# Side-chain substitutions in a minibinder against an R3H domain-containing protein

The target is an R3H domain-containing protein from Acidobacteriota, possibly a single domain of it, with the sequence: MRKASLSLDQVPEAVGRWCSHLGLQVTTATVPSGDEELFPNRIVIDGPDAHWLAANKGMALDALQFLVHEAQGEREEHRQAYLDVQSFRLFRMKEIVAMAQFAAEKARSLGSYTFASLSPRERRWVHLVLAREPGFTTESEGTGTFKALKVSRV

The starting design is a helical minibinder of 70 residues: SEEEEEELEKLLEAALESDDEDPEENIRKALKIILKSFKKIPEKHKKELIRSFLPGITEEEIERFLEEVR

Structure prediction before any mutation:
């Protein structure tokens, strides 16, 4: 039978241990993002080696986050842990929120607005911000990790 | 590095889309990304990390996996 899943309370210590196995000297803590819909249960990785997880646009950080979700076994996003290095993801989230608000204004006035290149996380954030009010649709266009996202007035 | 970015993209899309893809295969992809990102991981720690996310994996399977990421 499968082992018991990792609870949210256990995530910071588990992540710290896994980072230690990677040779990284870090600390971990739960530090809320201020927007739990976009960035629920934020776990901050800090310390002298934390920046290595942010290399290559956070590729290793995203892989680690996926592994945390698999260890949790939880499908509901509001109950899943989301990882950050210092404020790397938090600052980007705030940028994307502002850009989504700008895109909404442009879609209202011109019918649509297209982001040239967004990561899957960034596209999800735009979608969630725009879903806070009626009247918009979003559609990913293109191929690859970074896709265009078209925001249209309905 | 482009191959690793493409693998991560597919991993992220699968996680965000909540589809029926084999979670064990995605776990292996994520482990490959991590193990290739950090060169000086002791062999013991590599194995402990693999076992943490792939319970029930045999020692023979671990050795094959490690050969794939070298």
């Amino acid at each position: 039978m499968r082992k018991a899943s990792l609870s949210l309370d256990q995530v910071p210590e588990a992540v710290g241990r896994w980072c230690s196995h990677l040779g990284l000297q870090v600390t971990t803590a739960t530090v809320p993002s201020g927007d739990e819909e976009l960035f629920p249960n934020r776990i901050v990785i800090d310390g002298p080696d934390a920046h290595w997880l942010a290399a290559n646009k956070g590729m290793a950080l995203d892989a680690l986050q996926f592994l945390v979700h698999e260890a949790q076994g939880e499908r509901e996003e509001h109950r899943q842990a989301y990882l950050d290095v210092q404020s790397f993801r938090l600052f980007r989230m705030k940028e994307i929120v502002a850009m989504a608000q700008f895109a909404a204004e442009k879609a209202r006035s011109l019918g649509s607005y297209t982001f040239a290149s967004l990561s899957p996380r960034e596209r999800r954030w735009v979608h969630l911000v725009l879903a806070r009010e009626p009247g918009f649709t979003t559609e990913s266009e293109g191929t690859g990790t970074f896709k265009a996202l078209k925001v249209s007035r309905v | 590095s482009e191959e690793e970015e493409e693998e991560l993209e597919k991993l992220l899309e699968a996680a965000l889309e909540s589809d029926d893809e084999d979670p064990e295969e995605n776990i292996r992809k994520a482990l490959k990304i991590i193990l290739k990102s950090f060169k000086k991981i002791p062999e013991k720690h590599k194995k402990e990390l693999i076992r943490s996310f792939l319970p029930g994996i045999t020692e023979e399977e671990i050795e094959r996996f490690l050969e794939e990421v070298r």

The site is largely helical. Target Trp18, Leu22, Met59, Ala60, Ala63, Leu64, Phe66 and Leu67 form a nonpolar surface, bordered by His21, Asp62, Glu70 and several loops. The binder's second helix lies across it, flanked by the first and third. All complexes described here are modeled, and their binding outcomes are predicted rather than measured. Each mutant is made from, and compared with, the best design so far, called the reference.

## The central surface and the first helix

Model output for F38L indicates severely impaired binding. Binder Phe38, in the loop after the second helix, reaches target Leu22, Leu24, Trp52, Leu53 and Ala60. Leucine retains only Leu22 and Trp52, which suggests that this hydrophobic patch needs the breadth of an aromatic ring. Phe38 is kept.

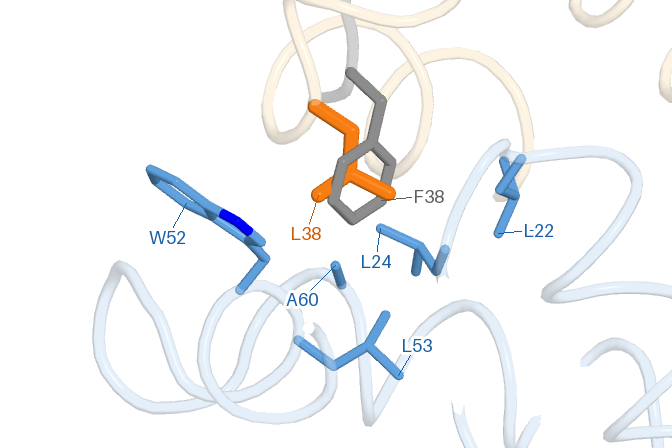
F38L beside target Leu22, Leu24, Trp52, Leu53 and Ala60, with the old side chain in gray, the new one in orange and target residues in blue. The close-ups each come from a single predicted structure, whose polar contacts are dashed; the text follows the consensus of the predictions, so the two can differ.

The L12H mutant's affinity is estimated to be close to that of the reference. In the binder's first helix, Leu12 rests against target Asp62 and Pro120, whereas histidine meets Met59 and hydrogen-bonds to Asp62. The new bond may be offset by the helix's lost contacts with target Phe66, and the substitution is not retained.

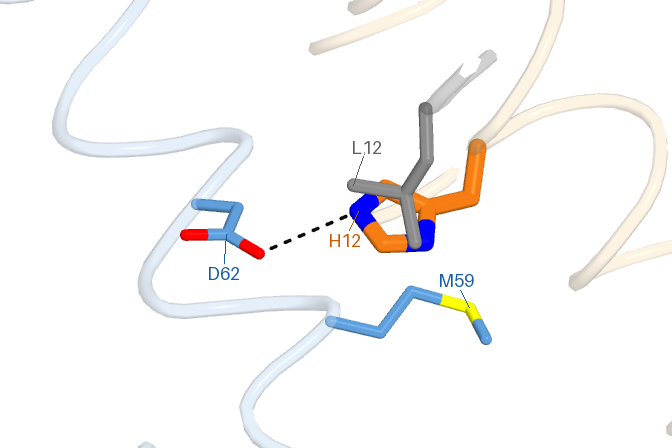
L12H with target Met59 and Asp62, the old binder superposed on the new pose.

With A30V, the predicted interaction is badly undermined. Binder Ala30, in the second helix, faces target Ala63 and Leu67. Valine adds contact with Phe66, but the binder shifts and its first helix rearranges its contacts. The helices probably approach too closely here to admit a branched side chain, so alanine stays.

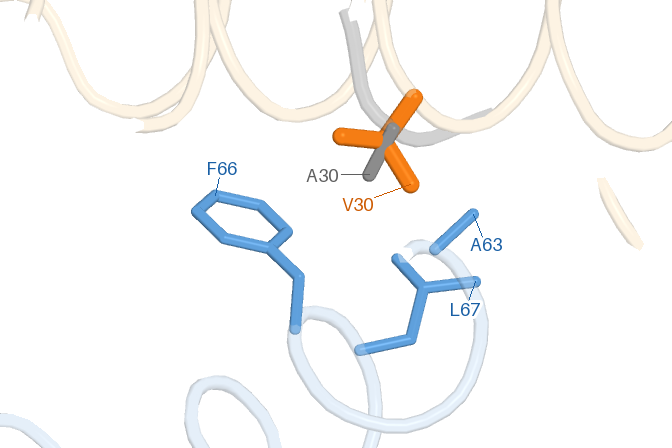
A30V with target Ala63, Phe66 and Leu67.

After L12F, predicted affinity holds. The ring lies against target Met59, Asp62 and Thr145, giving up Pro120, while binder Leu11 and Ala15 lose target Phe66. As with histidine, the larger residue seems to exchange one set of contacts for another, and Leu12 remains.

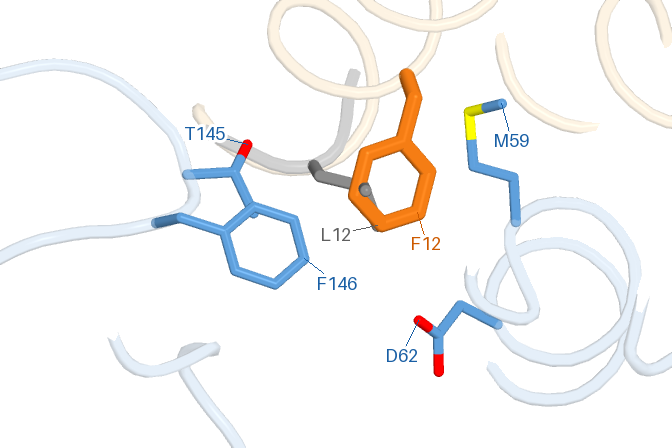
L12F with target Met59, Asp62, Thr145 and Phe146, the old binder superposed on the new pose.

## The rim around target Phe66 and Met59

For N26F, the model reports essentially unaltered binding. Binder Asn26, early in the second helix, touches target Phe66, and phenylalanine does the same without finding another partner. Pairing two aromatic rings apparently adds little at this edge, and the reference is unchanged.

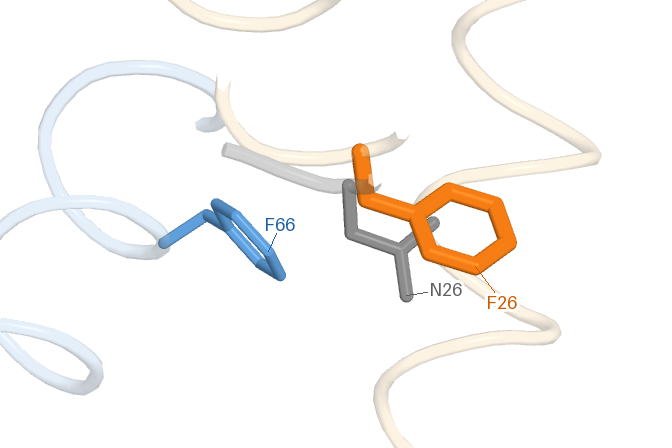
N26F with target Phe66.

The estimated affinity of E5Y is similar to that of the reference. Glu5, near the start of the binder's first helix, only grazes target Met59. Tyrosine extends along Asn56, Lys57 and Met59 and hydrogen-bonds to the Asn56 backbone. These peripheral contacts may be too exposed to matter, and the substitution is set aside.

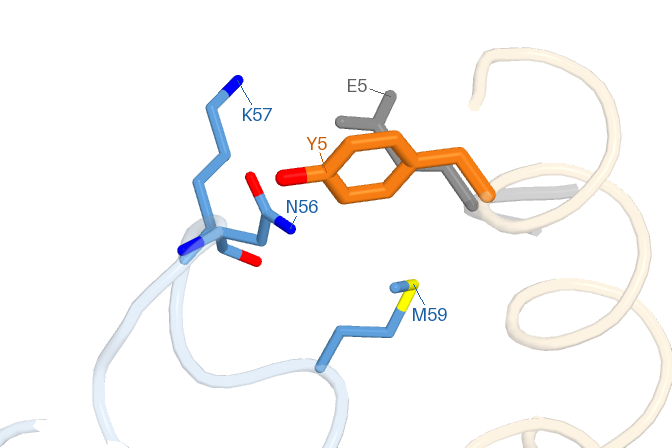
E5Y with target Asn56, Lys57 and Met59.

L8R leaves the modeled interaction undisturbed. Binder Leu8, a turn further along, contacts target Met59 and Asp62. Arginine keeps Met59, plausibly through its aliphatic stem, but forms no salt bridge with the nearby aspartate. Leu8 is retained.

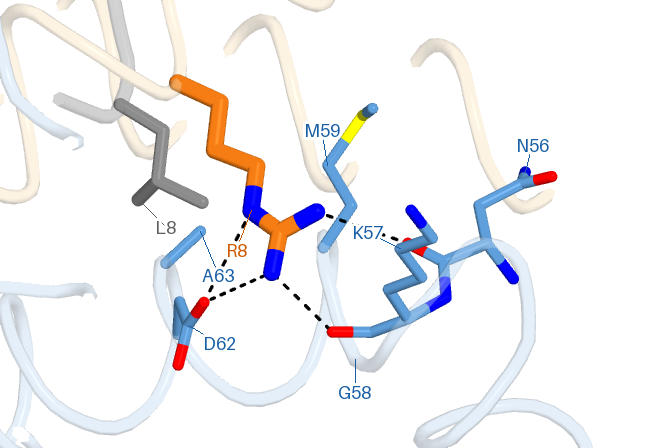
L8R with target Asn56, Lys57, Gly58, Met59, Asp62 and Ala63.

With L8I, E13D and L16Q together, computed affinity again holds. All lie in the binder's first helix. Ile8 adds target Ala63 to the contacts made by leucine. Asp13 meets target Pro120 instead of skimming Arg123, Gly144 and Lys147, while Gln16 loses Pro120 and finds no lasting partner. Binder Glu9 also approaches the like charge of target Asp62. Gains and losses may cancel, and none of the substitutions is kept.

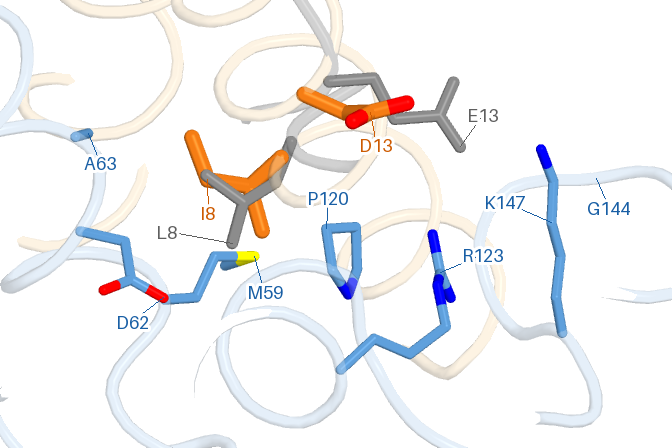
L8I and E13D with target Met59, Asp62, Ala63, Pro120, Arg123, Gly144 and Lys147.

## The second and third helices

Model output for S37L shows improved binding. At the end of the binder's second helix, Ser37 scarcely reaches target Met59 and Ala60, while leucine settles against both. Covering nonpolar surface that a small hydroxyl side chain leaves open is the likely benefit, although contacts along the first helix also change. This mutant becomes the reference.

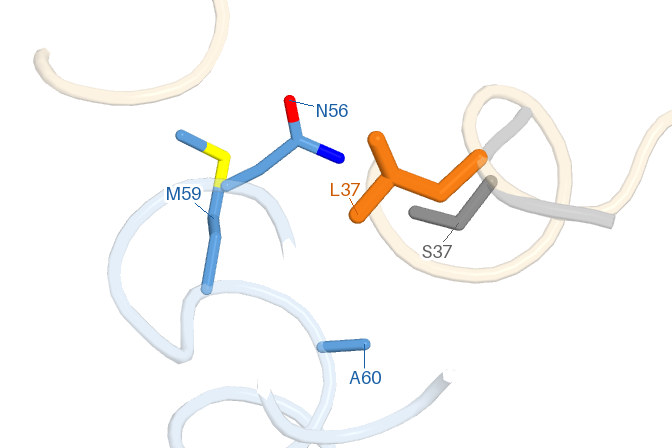
S37L with target Asn56, Met59 and Ala60.

The affinity of I34F is estimated to be far below that of the reference. Binder Ile34, in the second helix, sits among target Leu22, Ala63 and Leu64. The mutant cannot be placed reliably on the target, so its contacts are unknown. A rigid ring is plausibly too large for this space, and isoleucine stays.

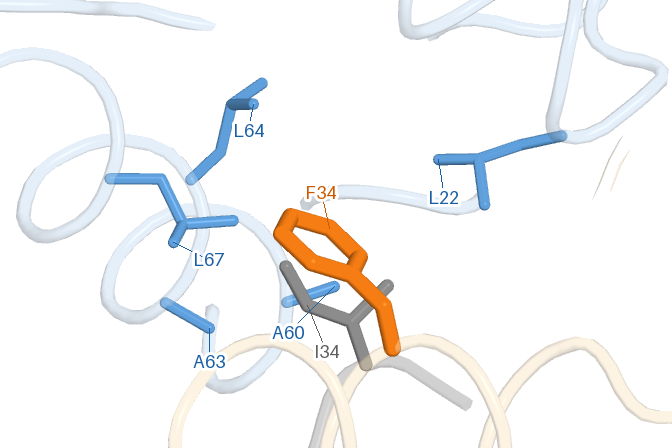
I34F with target Leu22, Ala60, Ala63, Leu64 and Leu67.

F53V reinforces the predicted interaction. Phe53, in the binder's third helix, contacts target Trp18, Leu67 and Ala71. Valine keeps the first two, and its backbone hydrogen-bonds to that of target Ala4. Binder Pro23 now meets target Lys3, and binder Glu24 forms a salt bridge with target Arg2. The smaller side chain may let the target's N-terminal segment draw closer. F53V joins S37L in the reference.

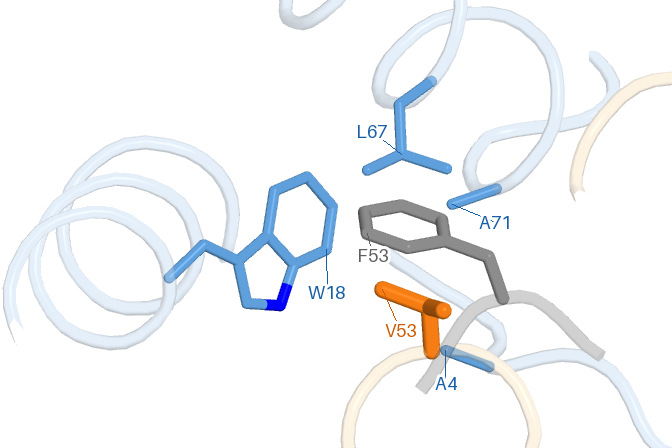
F53V with target Ala4, Trp18, Leu67 and Ala71.

## The Leu22 patch and the flanking contacts

As a result of L8I, I34L and I41T, predicted affinity decreases. On the binder, Ile8 keeps leucine's contact with target Met59, and Leu34 adds target Ala60 to isoleucine's partners. Thr41, in the loop before the third helix, still touches target Leu22 and gains a hydrogen bond to its backbone. Binder Asn26, however, loses its hydrogen bond to target Glu70. A polar group against Leu22 could be costly, but this mutant cannot separate the effects, and it is discarded.

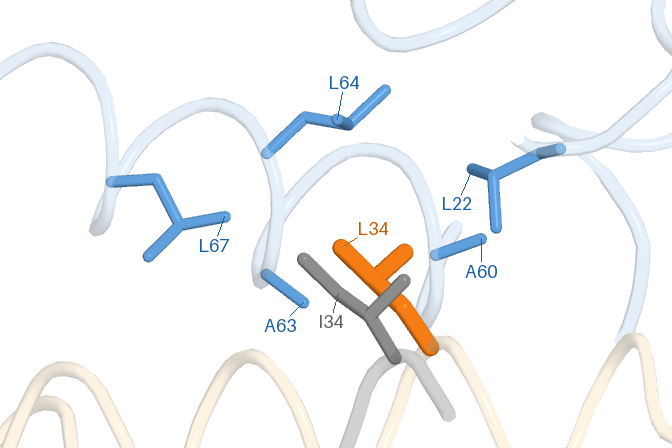
I34L with target Leu22, Ala60, Ala63, Leu64 and Leu67.

For E9L, E24W and H45L combined, the model indicates greatly impaired binding. Leu9, in the binder's first helix, contacts target Thr145, which glutamate only brushed. Position 45, in the third helix, remains marginal to target His21. In the second helix, Trp24 lies against target Arg2 but cannot reproduce glutamate's salt bridge, and binder Pro23 and Ile27 lose target Lys3. A loosened hold on the target's N-terminus is a plausible cause, though no substitution is isolated. None is adopted.

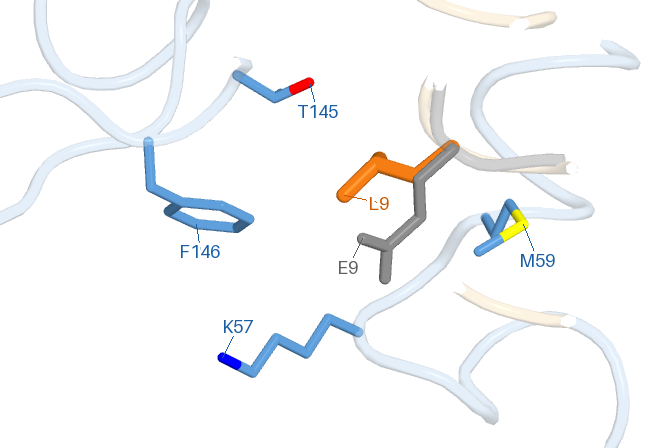
E9L with target Lys57, Met59, Thr145 and Phe146.

The F38M mutant's estimated affinity is much lower than that of the reference. Binder Phe38 now contacts target Leu22, Leu24 and Ala60, of which methionine keeps only Leu24. Like leucine, this flexible side chain is hydrophobic yet seems unable to cover the patch as the ring does. Phe38 is again preserved.

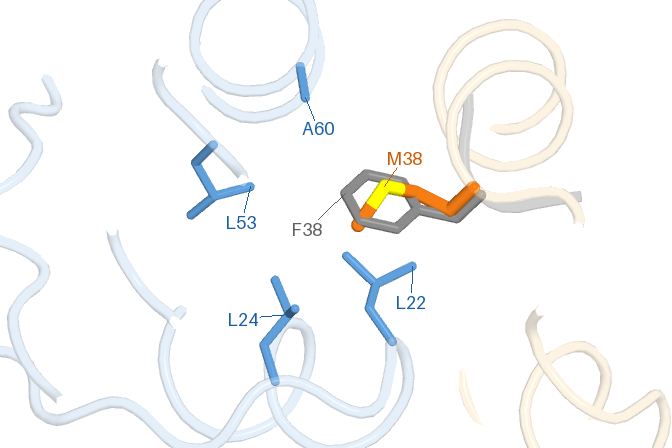
F38M with target Leu22, Leu24, Leu53 and Ala60.

With I34L alone, the modeled interaction is undisturbed. Leucine keeps target Leu22, Ala63 and Leu64 and adds Ala60, so the pocket appears to accept an aliphatic residue of equal size. The bond between binder Asn26 and target Glu70 is lost here too, without evident cost. The earlier decrease therefore more probably involves I41T, L8I or the combination. Ile34 remains.

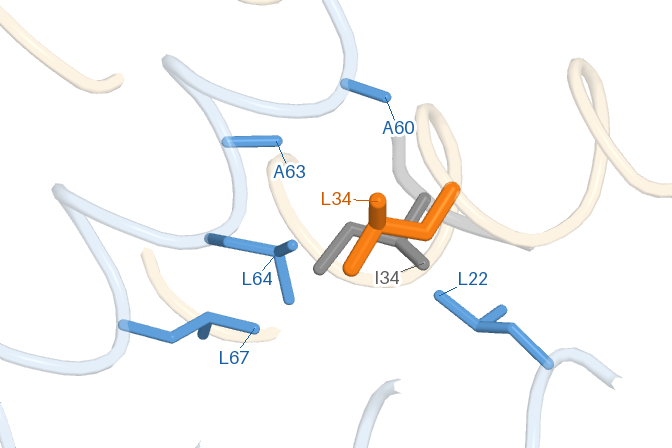
I34L as a single substitution, with target Leu22, Ala60, Ala63, Leu64 and Leu67.

As a result of L16E, E25D and I33V, predicted affinity increases. Glu16, in the binder's first helix, maintains leucine's contact with target Phe66. In the second helix, position 25 has no persistent partner as either acid, and Val33 keeps target Met59 but relinquishes Ala63. Binder Leu12 now reaches target Ala63, and binder Leu31 regains target Leu67. The helices may seat more closely, but the contacts do not reveal which substitution is responsible. All three enter the reference.

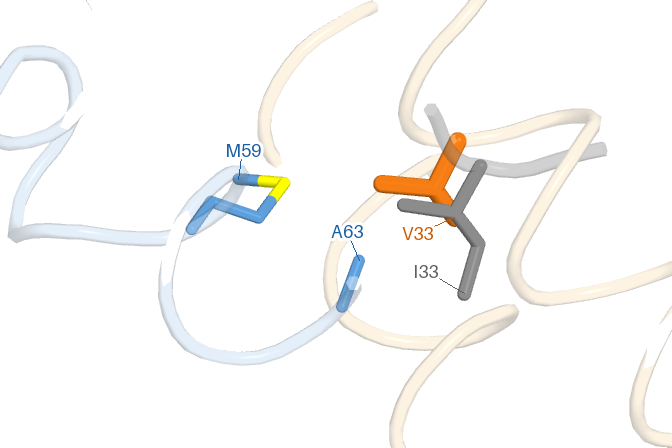
I33V with target Met59 and Ala63.

Model output for E13R, N26F and E48V points to strongly impaired binding. In the binder's first helix, Arg13 only skims target Gly144 and Thr145, where glutamate rested on Gly144. Phe26 adds target Glu70 to asparagine's contact with Phe66, and Val48, in the third helix, keeps glutamate's contact with target His21. The first helix also loses contacts with target Asn56, Asp62 and Phe66, which may contribute. N26F alone was neutral in the starting design, but the cause here remains unresolved, and the reference stands.

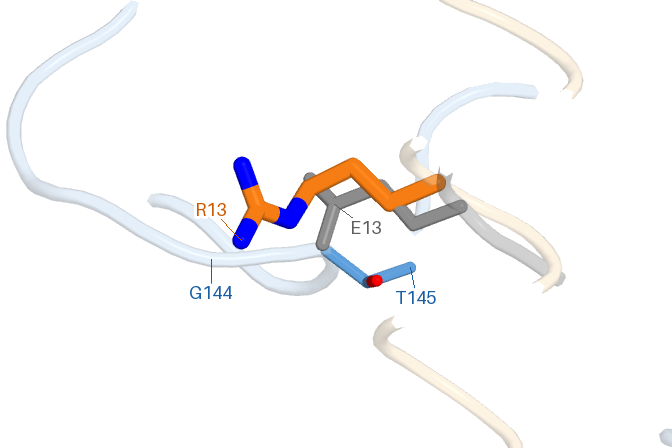
E13R with target Gly144 and Thr145.

## The complete interface

The best design carries L16E, E25D, I33V, S37L and F53V. It is predicted to bind far better than the starting design, with a confidently modeled interface, and its sequence is: SEEEEEELEKLLEAAEESDDEDPEDNIRKALKVILKLFKKIPEKHKKELIRSVLPGITEEEIERFLEEVR

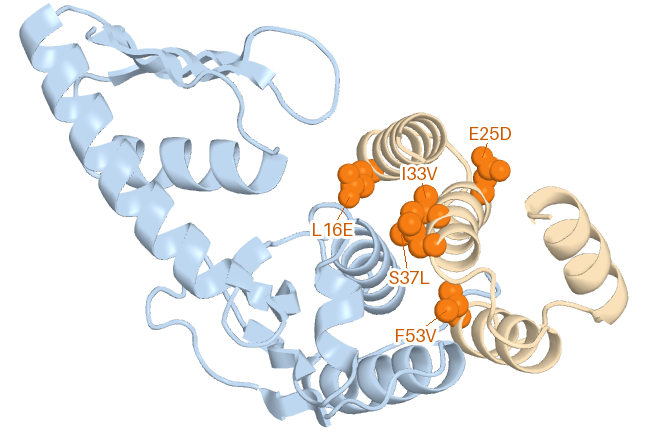
The final complex, with the target in pale blue, the binder in pale orange and side chains that differ from the start as orange spheres.

The predictions favor a hydrophobic core with closely matched side-chain sizes. Binder position 30 suits a small alanine against target Leu67, and position 34 an isoleucine or leucine among target Leu22, Ala63 and Leu64. Position 37 benefits from leucine over target Met59 and Ala60, while position 38 calls for phenylalanine across target Leu22, Leu24 and Ala60. At position 53, valine is preferred to phenylalanine beside target Trp18 and Leu67, apparently leaving room for a backbone hydrogen bond to target Ala4.

On the weaker evidence of combined substitutions, the models favor retaining binder Glu24 opposite target Arg2 and binder Ile41 against target Leu22, and keeping Glu16, Asp25 and Val33 as a set. Binder positions 5, 8, 12 and 26 tolerate the single substitutions tried, but added rim contacts bring no predicted gain. The changes most clearly to be avoided are extra bulk at positions 30 and 34 and loss of the aromatic ring at position 38.